Biochemist: Trp108 is the residue that catches my eye on this target, a bacterial pyridoxamine 5'-phosphate oxidase family protein. It sits on a helix beside Trp109, with acidic Asp98 and Asp105 close by and Arg116 further along. Here are the two chains.

Target: MNDSARPSFRSLDRDECMAILGRNSVGRIAYTSGNRVQIEPLSYVQHGAWLYGRTSNGSKLAATSTHWAPVAFEVDEVEAVFQWRSVVVHGGFYTLVDDGRADHDAEWWQGVQLLRGLIPDTFSGDDPVGFRTVLFRMAVQDVTGREAVPGRVPVLAVAAA

Starting binder: MEEEIRALFREAAIKNGLDDLLDMVDNGDSIYDVADKAFDLAEKYDLGEDPSLRKGLYLYVRR

Folding the sequences together gives this model.
Amino acid sequence: MNDSARPSFRSLDRDECMAILGRNSVGRIAYTSGNRVQIEPLSYVQHGAWLYGRTSNGSKLAATSTHWAPVAFEVDEVEAVFQWRSVVVHGGFYTLVDDGRADHDAEWWQGVQLLRGLIPDTFSGDDPVGFRTVLFRMAVQDVTGREAVPGRVPVLAVAAA
Amino acid sequence: MEEEIRALFREAAIKNGLDDLLDMVDNGDSIYDVADKAFDLAEKYDLGEDPSLRKGLYLYVRR
Repeated sequence: MNDSARPSFRSLDRDECMAILGRNSVGRIAYTSGNRVQIEPLSYVQHGAWLYGRTSNGSKLAATSTHWAPVAFEVDEVEAVFQWRSVVVHGGFYTLVDDGRADHDAEWWQGVQLLRGLIPDTFSGDDPVGFRTVLFRMAVQDVTGREAVPGRVPVLAVAAA
Repeated sequence: MEEEIRALFREAAIKNGLDDLLDMVDNGDSIYDVADKAFDLAEKYDLGEDPSLRKGLYLYVRR
């Protein structure tokens, strides 16, 4: 009765969180640089337990992530104030390079293929963000999610007003 | 450097019989057009593990 008129909130399980990560292509990465918390939007591709993306050479993000760096990443789907889903990932952040080690080189090429699958002009002459020359992947180690669901909206009351 | 990138693409094209790519390199086509072709062929023929082709693509991306 009164509870059906209120919004409700719940925690998402891992499968629900992974589904949200898999169907979206833009999120926000959070990291520390120089005792400051930084946050910036990034396009990404989820593949298995990894999130793949690109950043610019010389960015604060690229400069803080030379081997392993803990970061947070958030993705949401928002329809209204009380209708949304949000997923937060904590995990390691790894730049992808071709340095002559077969495992590193293969991971770089995989990242290229995944990103070109999302945006076919990635690294082409028509690439709108060609300055983003550094590829990375982030491990989906810890994932949490929340969902807000609106209360019942009286359809007849809205139309009669 | 663009000259190094072209040399790597040429080496890979000869090794793998990629006549279209070889022609583009030898004709002096723009590096953008050459790299676009190299990406397409690497994906089409699963040649992303060819060291010369992959290094050429890597250097192109990081240019």

How does the binder meet that surface?

Structural biologist: With two helices. On helix 3, Phe39 packs against Trp109, Val112, Arg116 and Phe123, while Asp40 and Glu43 form salt bridges with Arg116. On helix 4, Arg54, Leu57, Tyr58 and Val61 all touch Trp108. Structures and outcomes here are computed; no experiment has tested any of them.

Biochemist: The first candidate puts leucine in place of Arg54 and aspartate in place of Glu49. What is at stake?

Structural biologist: Arg54 packs on the target's Asp98, Asp105 and Trp108, with salt bridges to both aspartates. Glu49, in a loop, only grazes Ala106. The candidate outperforms the start in silico, so both replacements carry forward. Leu54 now packs on Asp105, Trp108 and Trp109, and Asp49 has no lasting contact. A greasy side chain plausibly suits the tryptophans, though the gain can't be assigned to either replacement.

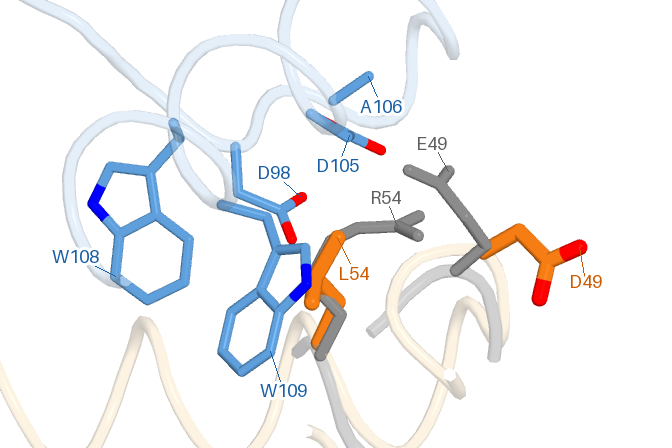
Leucine in place of Arg54 and aspartate in place of Glu49, near the target's Asp105, Ala106, Trp108 and Trp109. In every panel, a dashed line is a polar contact in that particular model; the description keeps to bonds found in a majority of the models.

Biochemist: Next, glutamate in place of Ala42, valine in place of Leu54 and serine in place of Tyr60?

Structural biologist: Ala42 rests on Trp109, Leu54 has the contacts just described, and Tyr60 lightly brushes Phe123, Ser124 and Gly125. This candidate is predicted to destabilize the complex severely, and the incumbent stays. The model gives no reliable placement, so there are no new contacts to read. One possible factor is Glu42, which would set a charge against the face of Trp109.

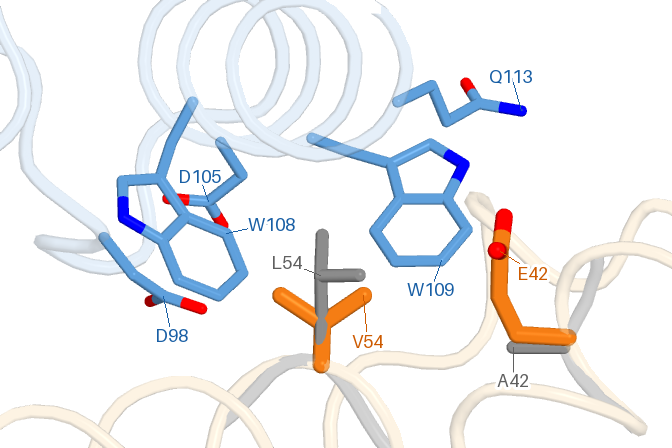
Valine in place of Leu54 and glutamate in place of Ala42, laid onto the earlier design's pose near the target's Asp105, Trp108 and Trp109.

Biochemist: Then isoleucine in place of Lys55, histidine in place of Tyr58 and lysine in place of Arg62?

Structural biologist: Lys55 is tied to Asp98 by a salt bridge, packing and hydrogen bonds from both its side chain and its backbone. Tyr58 packs on Val97, Asp98 and Trp108; Arg62 packs on Thr133 and hydrogen-bonds to Asn57. By the score the candidate is far inferior to the incumbent, which is kept. Its interface can't be modelled with confidence. Isoleucine offers Asp98 neither charge nor a side-chain hydrogen bond, which may contribute.

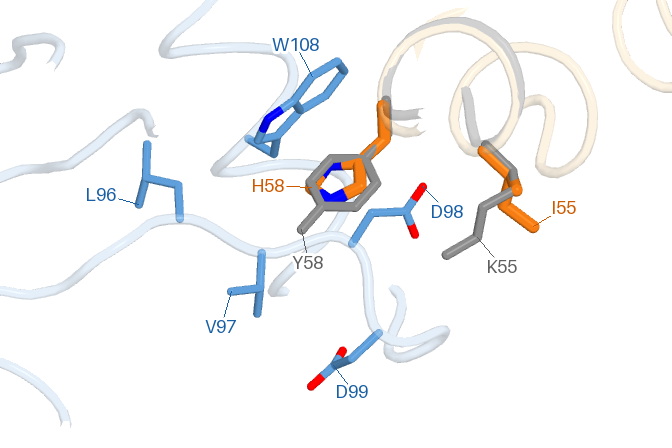
Histidine in place of Tyr58 and isoleucine in place of Lys55, near the target's Val97, Asp98 and Trp108.

Biochemist: What about asparagine in place of Asp40, glutamate in place of Leu54 and tyrosine in place of Leu57?

Structural biologist: Asp40 holds its salt bridge with Arg116, Leu54 packs on Asp105 and both tryptophans, and Leu57 packs on the same two tryptophans. The candidate is expected to be a much weaker binder, so nothing carries forward. No dependable pose emerges. Glu54 would bring a negative charge towards Asp105, a likely repulsion, but the three effects can't be separated.

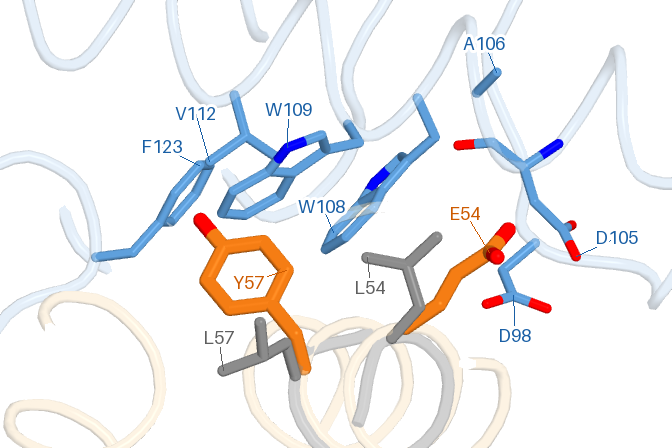
Tyrosine in place of Leu57 and glutamate in place of Leu54, laid onto the earlier design's pose near the target's Asp105, Trp108 and Trp109.

Biochemist: Now lysine in place of Glu4, glutamate in place of Asp33 and arginine in place of Leu54?

Structural biologist: Glu4 and Asp33 have no lasting contact with the target; Leu54 is the one at the interface. The candidate is level with the incumbent in silico, and the incumbent stays. Arg54 regains Asp98 and both salt bridges but gives up Trp109, and Arg62 loses its hydrogen bond to Asn57. Those gains and losses may roughly cancel.

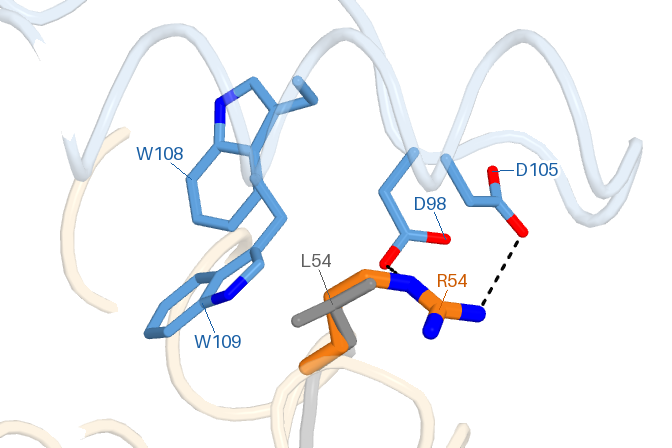
Arginine in place of Leu54, near the target's Asp98, Asp105, Trp108 and Trp109.

Biochemist: And glutamate in place of Asp33, arginine in place of Leu54 and histidine in place of Lys55?

Structural biologist: Asp33 still touches nothing, Leu54 packs on Asp105 and the tryptophans, and Lys55 has its several links to Asp98. This one is predicted to stabilize the complex, and all three replacements join the incumbent. Arg54 again pairs with Asp98 and Asp105. His55 keeps the backbone hydrogen bond to Asp98 and adds one from its side chain, while Leu57 loses Trp108. The previous candidate shared the changes at 33 and 54 without a gain, which points towards His55 but doesn't prove it.

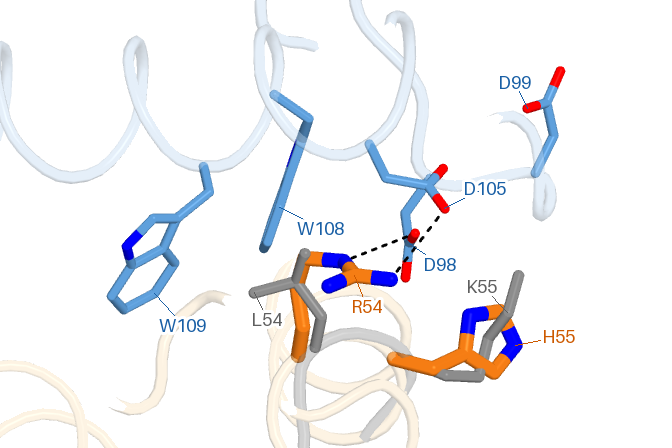
Arginine in place of Leu54 and histidine in place of Lys55, near the target's Asp98, Asp105 and Trp108.

Biochemist: Next, lysine in place of Glu4, histidine in place of Tyr32 and glutamine in place of Arg63?

Structural biologist: Glu4 is clear of the target, Tyr32 packs on Gly125 at the start of helix 3, and Arg63 just grazes Thr133 from the chain's end. The candidate is superior by the score, and becomes the incumbent with all three replacements. Yet His32 still packs on Gly125, Gln63 still grazes Thr133, and Lys4 touches nothing. The contacts don't explain the gain.

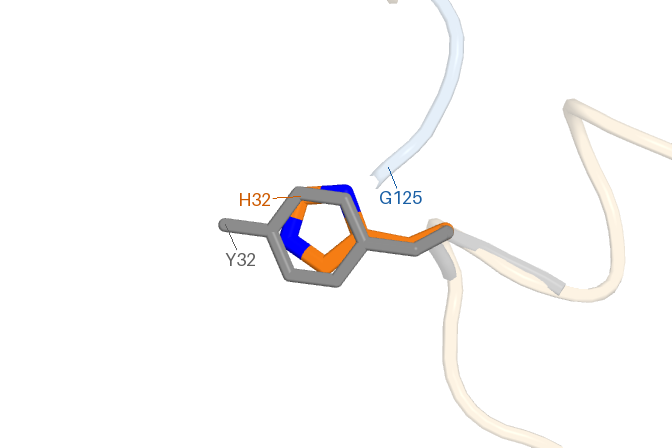
Histidine in place of Tyr32, near the target's Gly125.

Biochemist: Consider leucine in place of Phe39, glutamine in place of Glu43 and histidine in place of Tyr58.

Structural biologist: Phe39 packs on Trp109, Val112, Arg116 and Phe123. Glu43 now packs on and hydrogen-bonds to Gln113 besides its salt bridge with Arg116, and Tyr58 keeps Val97, Asp98 and Trp108. The candidate underperforms the incumbent by a wide margin in silico and is dropped. Its pose is too uncertain to interpret. Leucine is smaller than phenylalanine and has no ring to offer Trp109 and Phe123, a plausible part of the loss.

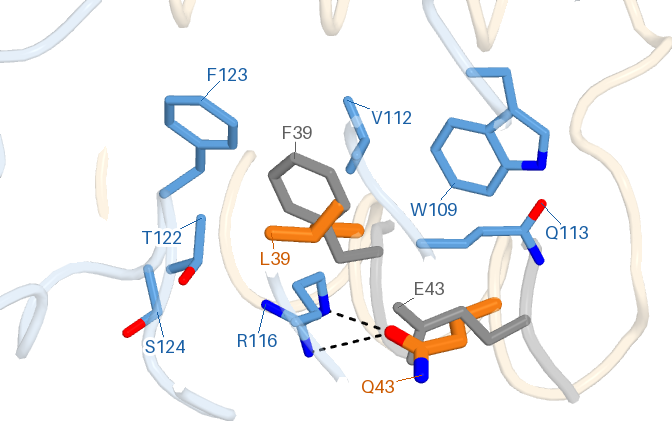
Leucine in place of Phe39 and glutamine in place of Glu43, near the target's Trp109, Gln113, Arg116 and Phe123.

Biochemist: Threonine in place of Ala42, arginine in place of Gly48 and leucine in place of Tyr58?

Structural biologist: Ala42 packs on Trp109, loop residue Gly48 skims the same tryptophan, and Tyr58 spans Val97, Asp98 and Trp108. A far weaker binder is expected, and the incumbent holds. No trustworthy contacts can be listed. Leucine lacks tyrosine's aromatic ring and hydroxyl, which may matter beside Trp108.

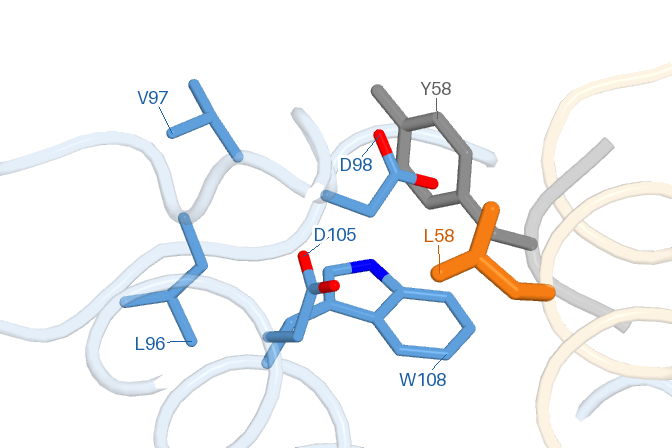
Leucine in place of Tyr58, near the target's Val97, Asp98 and Trp108.

Biochemist: Alanine in place of Asp36, tyrosine in place of Gly48 and phenylalanine in place of Tyr58?

Structural biologist: Asp36 packs on Ser124, and its side chain hydrogen-bonds to the backbone of Gly125. Gly48 and Tyr58 are as before. The complex is predicted to be strongly destabilized, so these replacements go no further. The binding mode is unresolved. Alanine can't make Asp36's hydrogen bond, a reasonable suspect; phenylalanine keeps the ring at 58, so a ring there didn't rescue this combination.

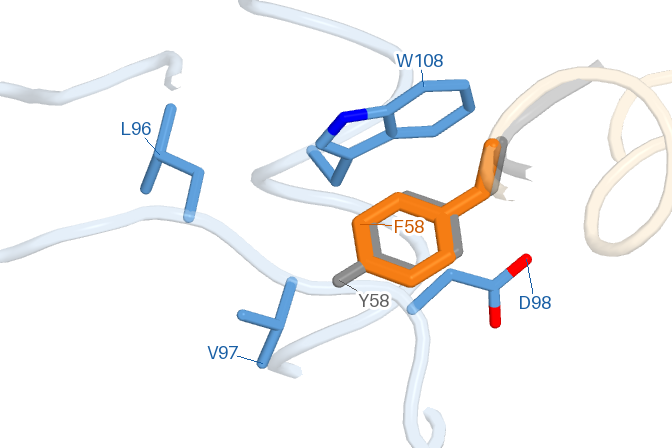
Phenylalanine in place of Tyr58, near the target's Val97, Asp98 and Trp108.

Biochemist: With only two changes, histidine in place of Asp36 and isoleucine in place of Tyr58?

Structural biologist: The same two sites are involved: Asp36 at Ser124 and Gly125, Tyr58 at Val97, Asp98 and Trp108. By the score this candidate is much inferior, and the incumbent is unchanged. The prediction again leaves the interface undefined. Isoleucine loses both the ring and the hydroxyl, though His36 could be equally to blame.

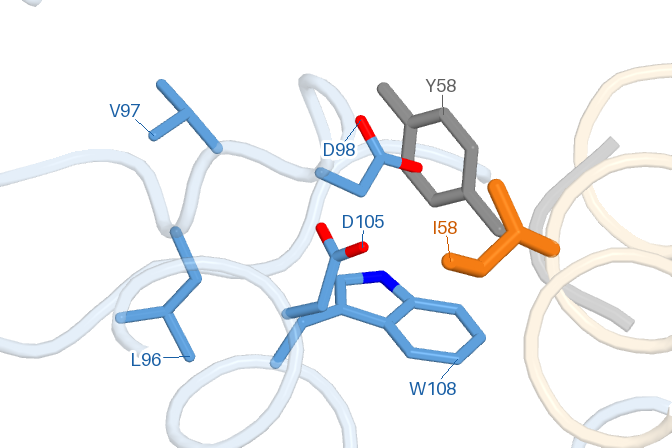
Isoleucine in place of Tyr58, near the target's Val97, Asp98 and Trp108.

Biochemist: Glutamate in place of Phe39, glycine in place of Glu43 and tyrosine in place of Arg54?

Structural biologist: Phe39 fills its largely greasy site, Glu43 engages Gln113 and Arg116, and Arg54 pairs with Asp98 and Asp105 while packing on Trp108. In silico the candidate falls far short of the incumbent, which remains. The model can't place it confidently. Glycine has no side chain with which to reach Gln113 or Arg116, probably one cost among several.

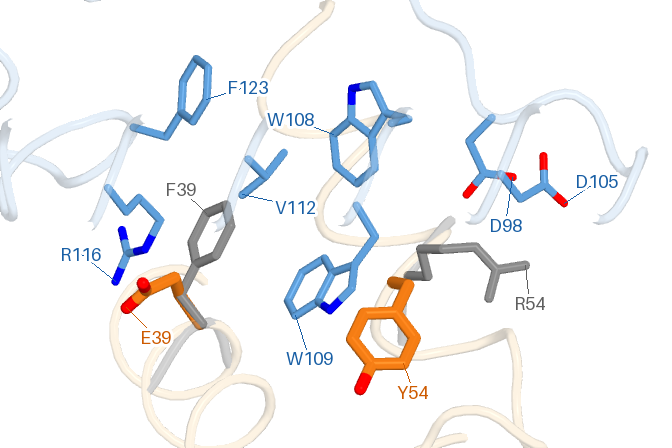
Glutamate in place of Phe39 and tyrosine in place of Arg54, laid onto the earlier design's pose near the target's Asp98, Asp105, Trp109 and Phe123.

Biochemist: Leucine in place of Glu43, glutamine in place of Arg54 and tyrosine in place of Leu57?

Structural biologist: Glu43 and Arg54 have the polar partners just named, and Leu57 packs on Trp109. This is expected to be a far weaker binder, and is set aside. No firm contacts come out of the model. Leu43 can't form a salt bridge with Arg116, which may account for some of the drop.

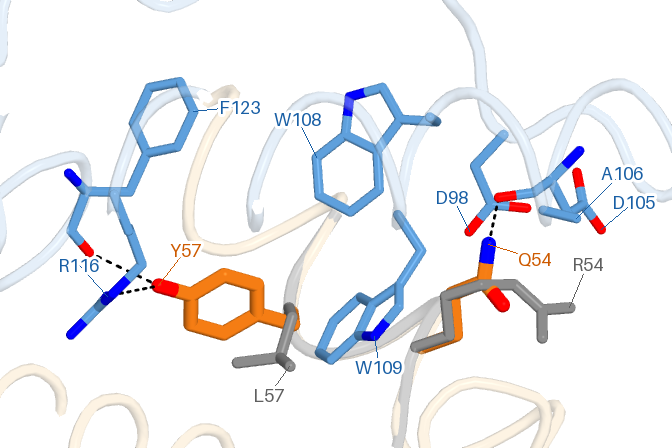
Glutamine in place of Arg54 and tyrosine in place of Leu57, near the target's Asp98, Asp105, Trp108 and Trp109.

Biochemist: Tyrosine in place of Phe39 and histidine in place of Arg54?

Structural biologist: Phe39 packs on Trp109, Val112, Arg116 and Phe123; Arg54 bridges to Asp98 and Asp105. The pair is predicted to destabilize the complex heavily, so the incumbent stands. Its pose is not credible enough to describe. Tyr39 would add a polar hydroxyl to a mostly greasy site, but His54 is just as open to suspicion.

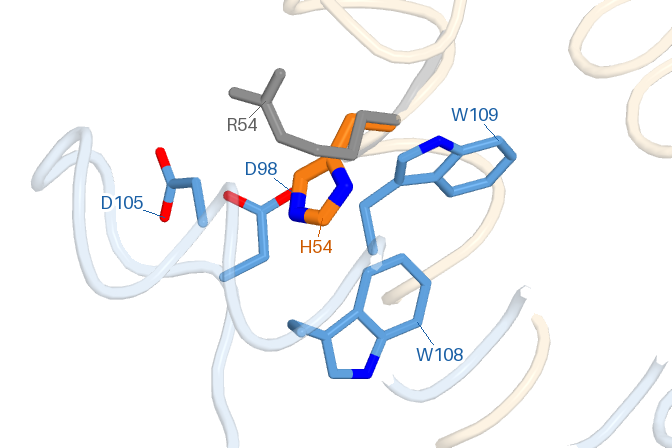
Histidine in place of Arg54, laid onto the earlier design's pose near the target's Asp98, Asp105 and Trp108.

Biochemist: Glutamine in place of Glu43, tyrosine in place of Leu57 and lysine in place of Tyr60?

Structural biologist: Glu43 holds Gln113 and Arg116, Leu57 packs on Trp109, and Tyr60 grazes Phe123, Ser124 and Gly125. The candidate is inferior by a large margin on the score, and the incumbent is retained. Here some contacts can be read. Tyr57 packs on Trp108 and hydrogen-bonds to Arg116, and Lys60 hydrogen-bonds to the backbone of Phe123. But the binder shifts, Gln43 merely skims Gln113, Phe39 loses Phe123 and Val61 loses Thr133. Losing the charge at 43, and with it the salt bridge, probably hurts.

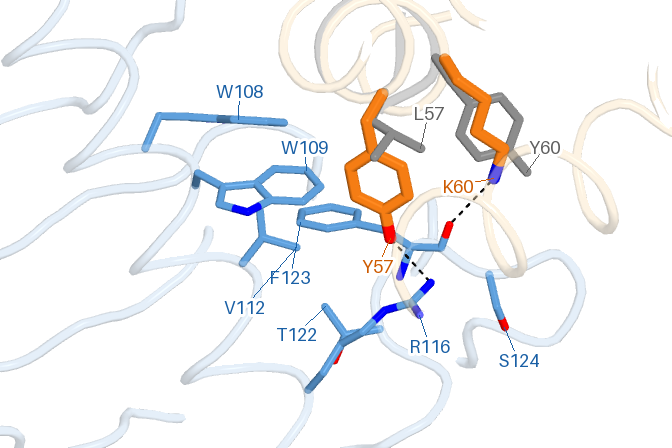
Tyrosine in place of Leu57 and lysine in place of Tyr60, near the target's Trp108, Arg116 and Phe123.

Biochemist: Asparagine in place of Ala42, threonine in place of Tyr60 and glutamine in place of Val61?

Structural biologist: Ala42 packs on Trp109, Tyr60 has its light contacts, and Val61 packs on Trp108, Phe123 and Thr133. The candidate greatly underperforms in silico and is not adopted. Its interface stays unresolved. Gln61 would put a polar group between Trp108 and Phe123, a plausible penalty.

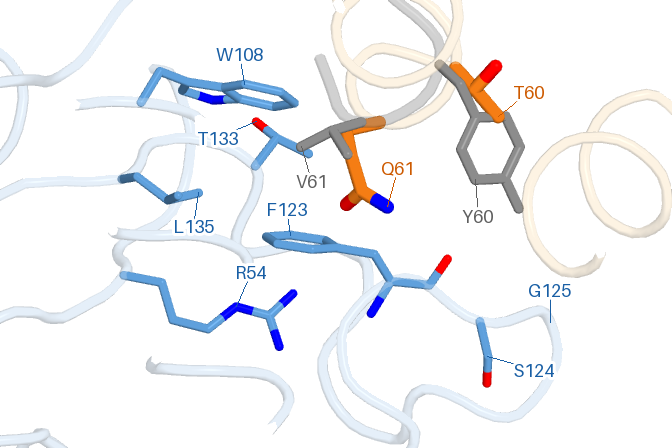
Glutamine in place of Val61 and threonine in place of Tyr60, laid onto the earlier design's pose near the target's Trp108, Phe123 and Thr133.

Biochemist: So which design finishes as the overall best?

Structural biologist: The one that brought in Lys4, His32 and Gln63. It also carries Glu33, Asp49 and His55, and has arginine at 54, as the start did. It is predicted to be a far stronger binder than the start.

Final binder: MEEKIRALFREAAIKNGLDDLLDMVDNGDSIHEVADKAFDLAEKYDLGDDPSLRHGLYLYVRQ

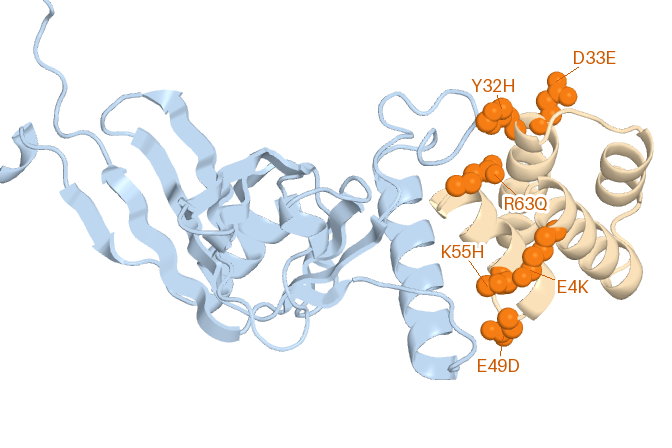
The whole final complex, with the target in pale blue, the binder in pale orange and the side chains that differ from the start as orange spheres.

Biochemist: What does this target want from a binder, then?

Structural biologist: The predictions favor a greasy core with charges around it. Phe39, Leu57 and Val61 cover the tryptophans and Phe123, with small Ala42 against Trp109. Every candidate that changed one of these fell far behind, though always alongside other replacements. Tyr58 looks equally demanding: histidine, leucine, phenylalanine and isoleucine all appeared only in poor candidates.

Around that core, the predictions favor acids at 40 and 43 facing Arg116, and Asp36 reaching Gly125. Position 55 should keep a polar side chain for Asp98; histidine and lysine both serve, while isoleucine appeared in a failure. Position 54 accepts arginine, which pairs with Asp98 and Asp105, or leucine, which packs on the tryptophans. Valine, glutamate, tyrosine, glutamine and histidine there all came in losing combinations.

What to avoid is polar or charged groups in the greasy core, and loss of the acids facing Arg116. Since nearly every candidate bundled several replacements, these are leanings for each position, not proofs.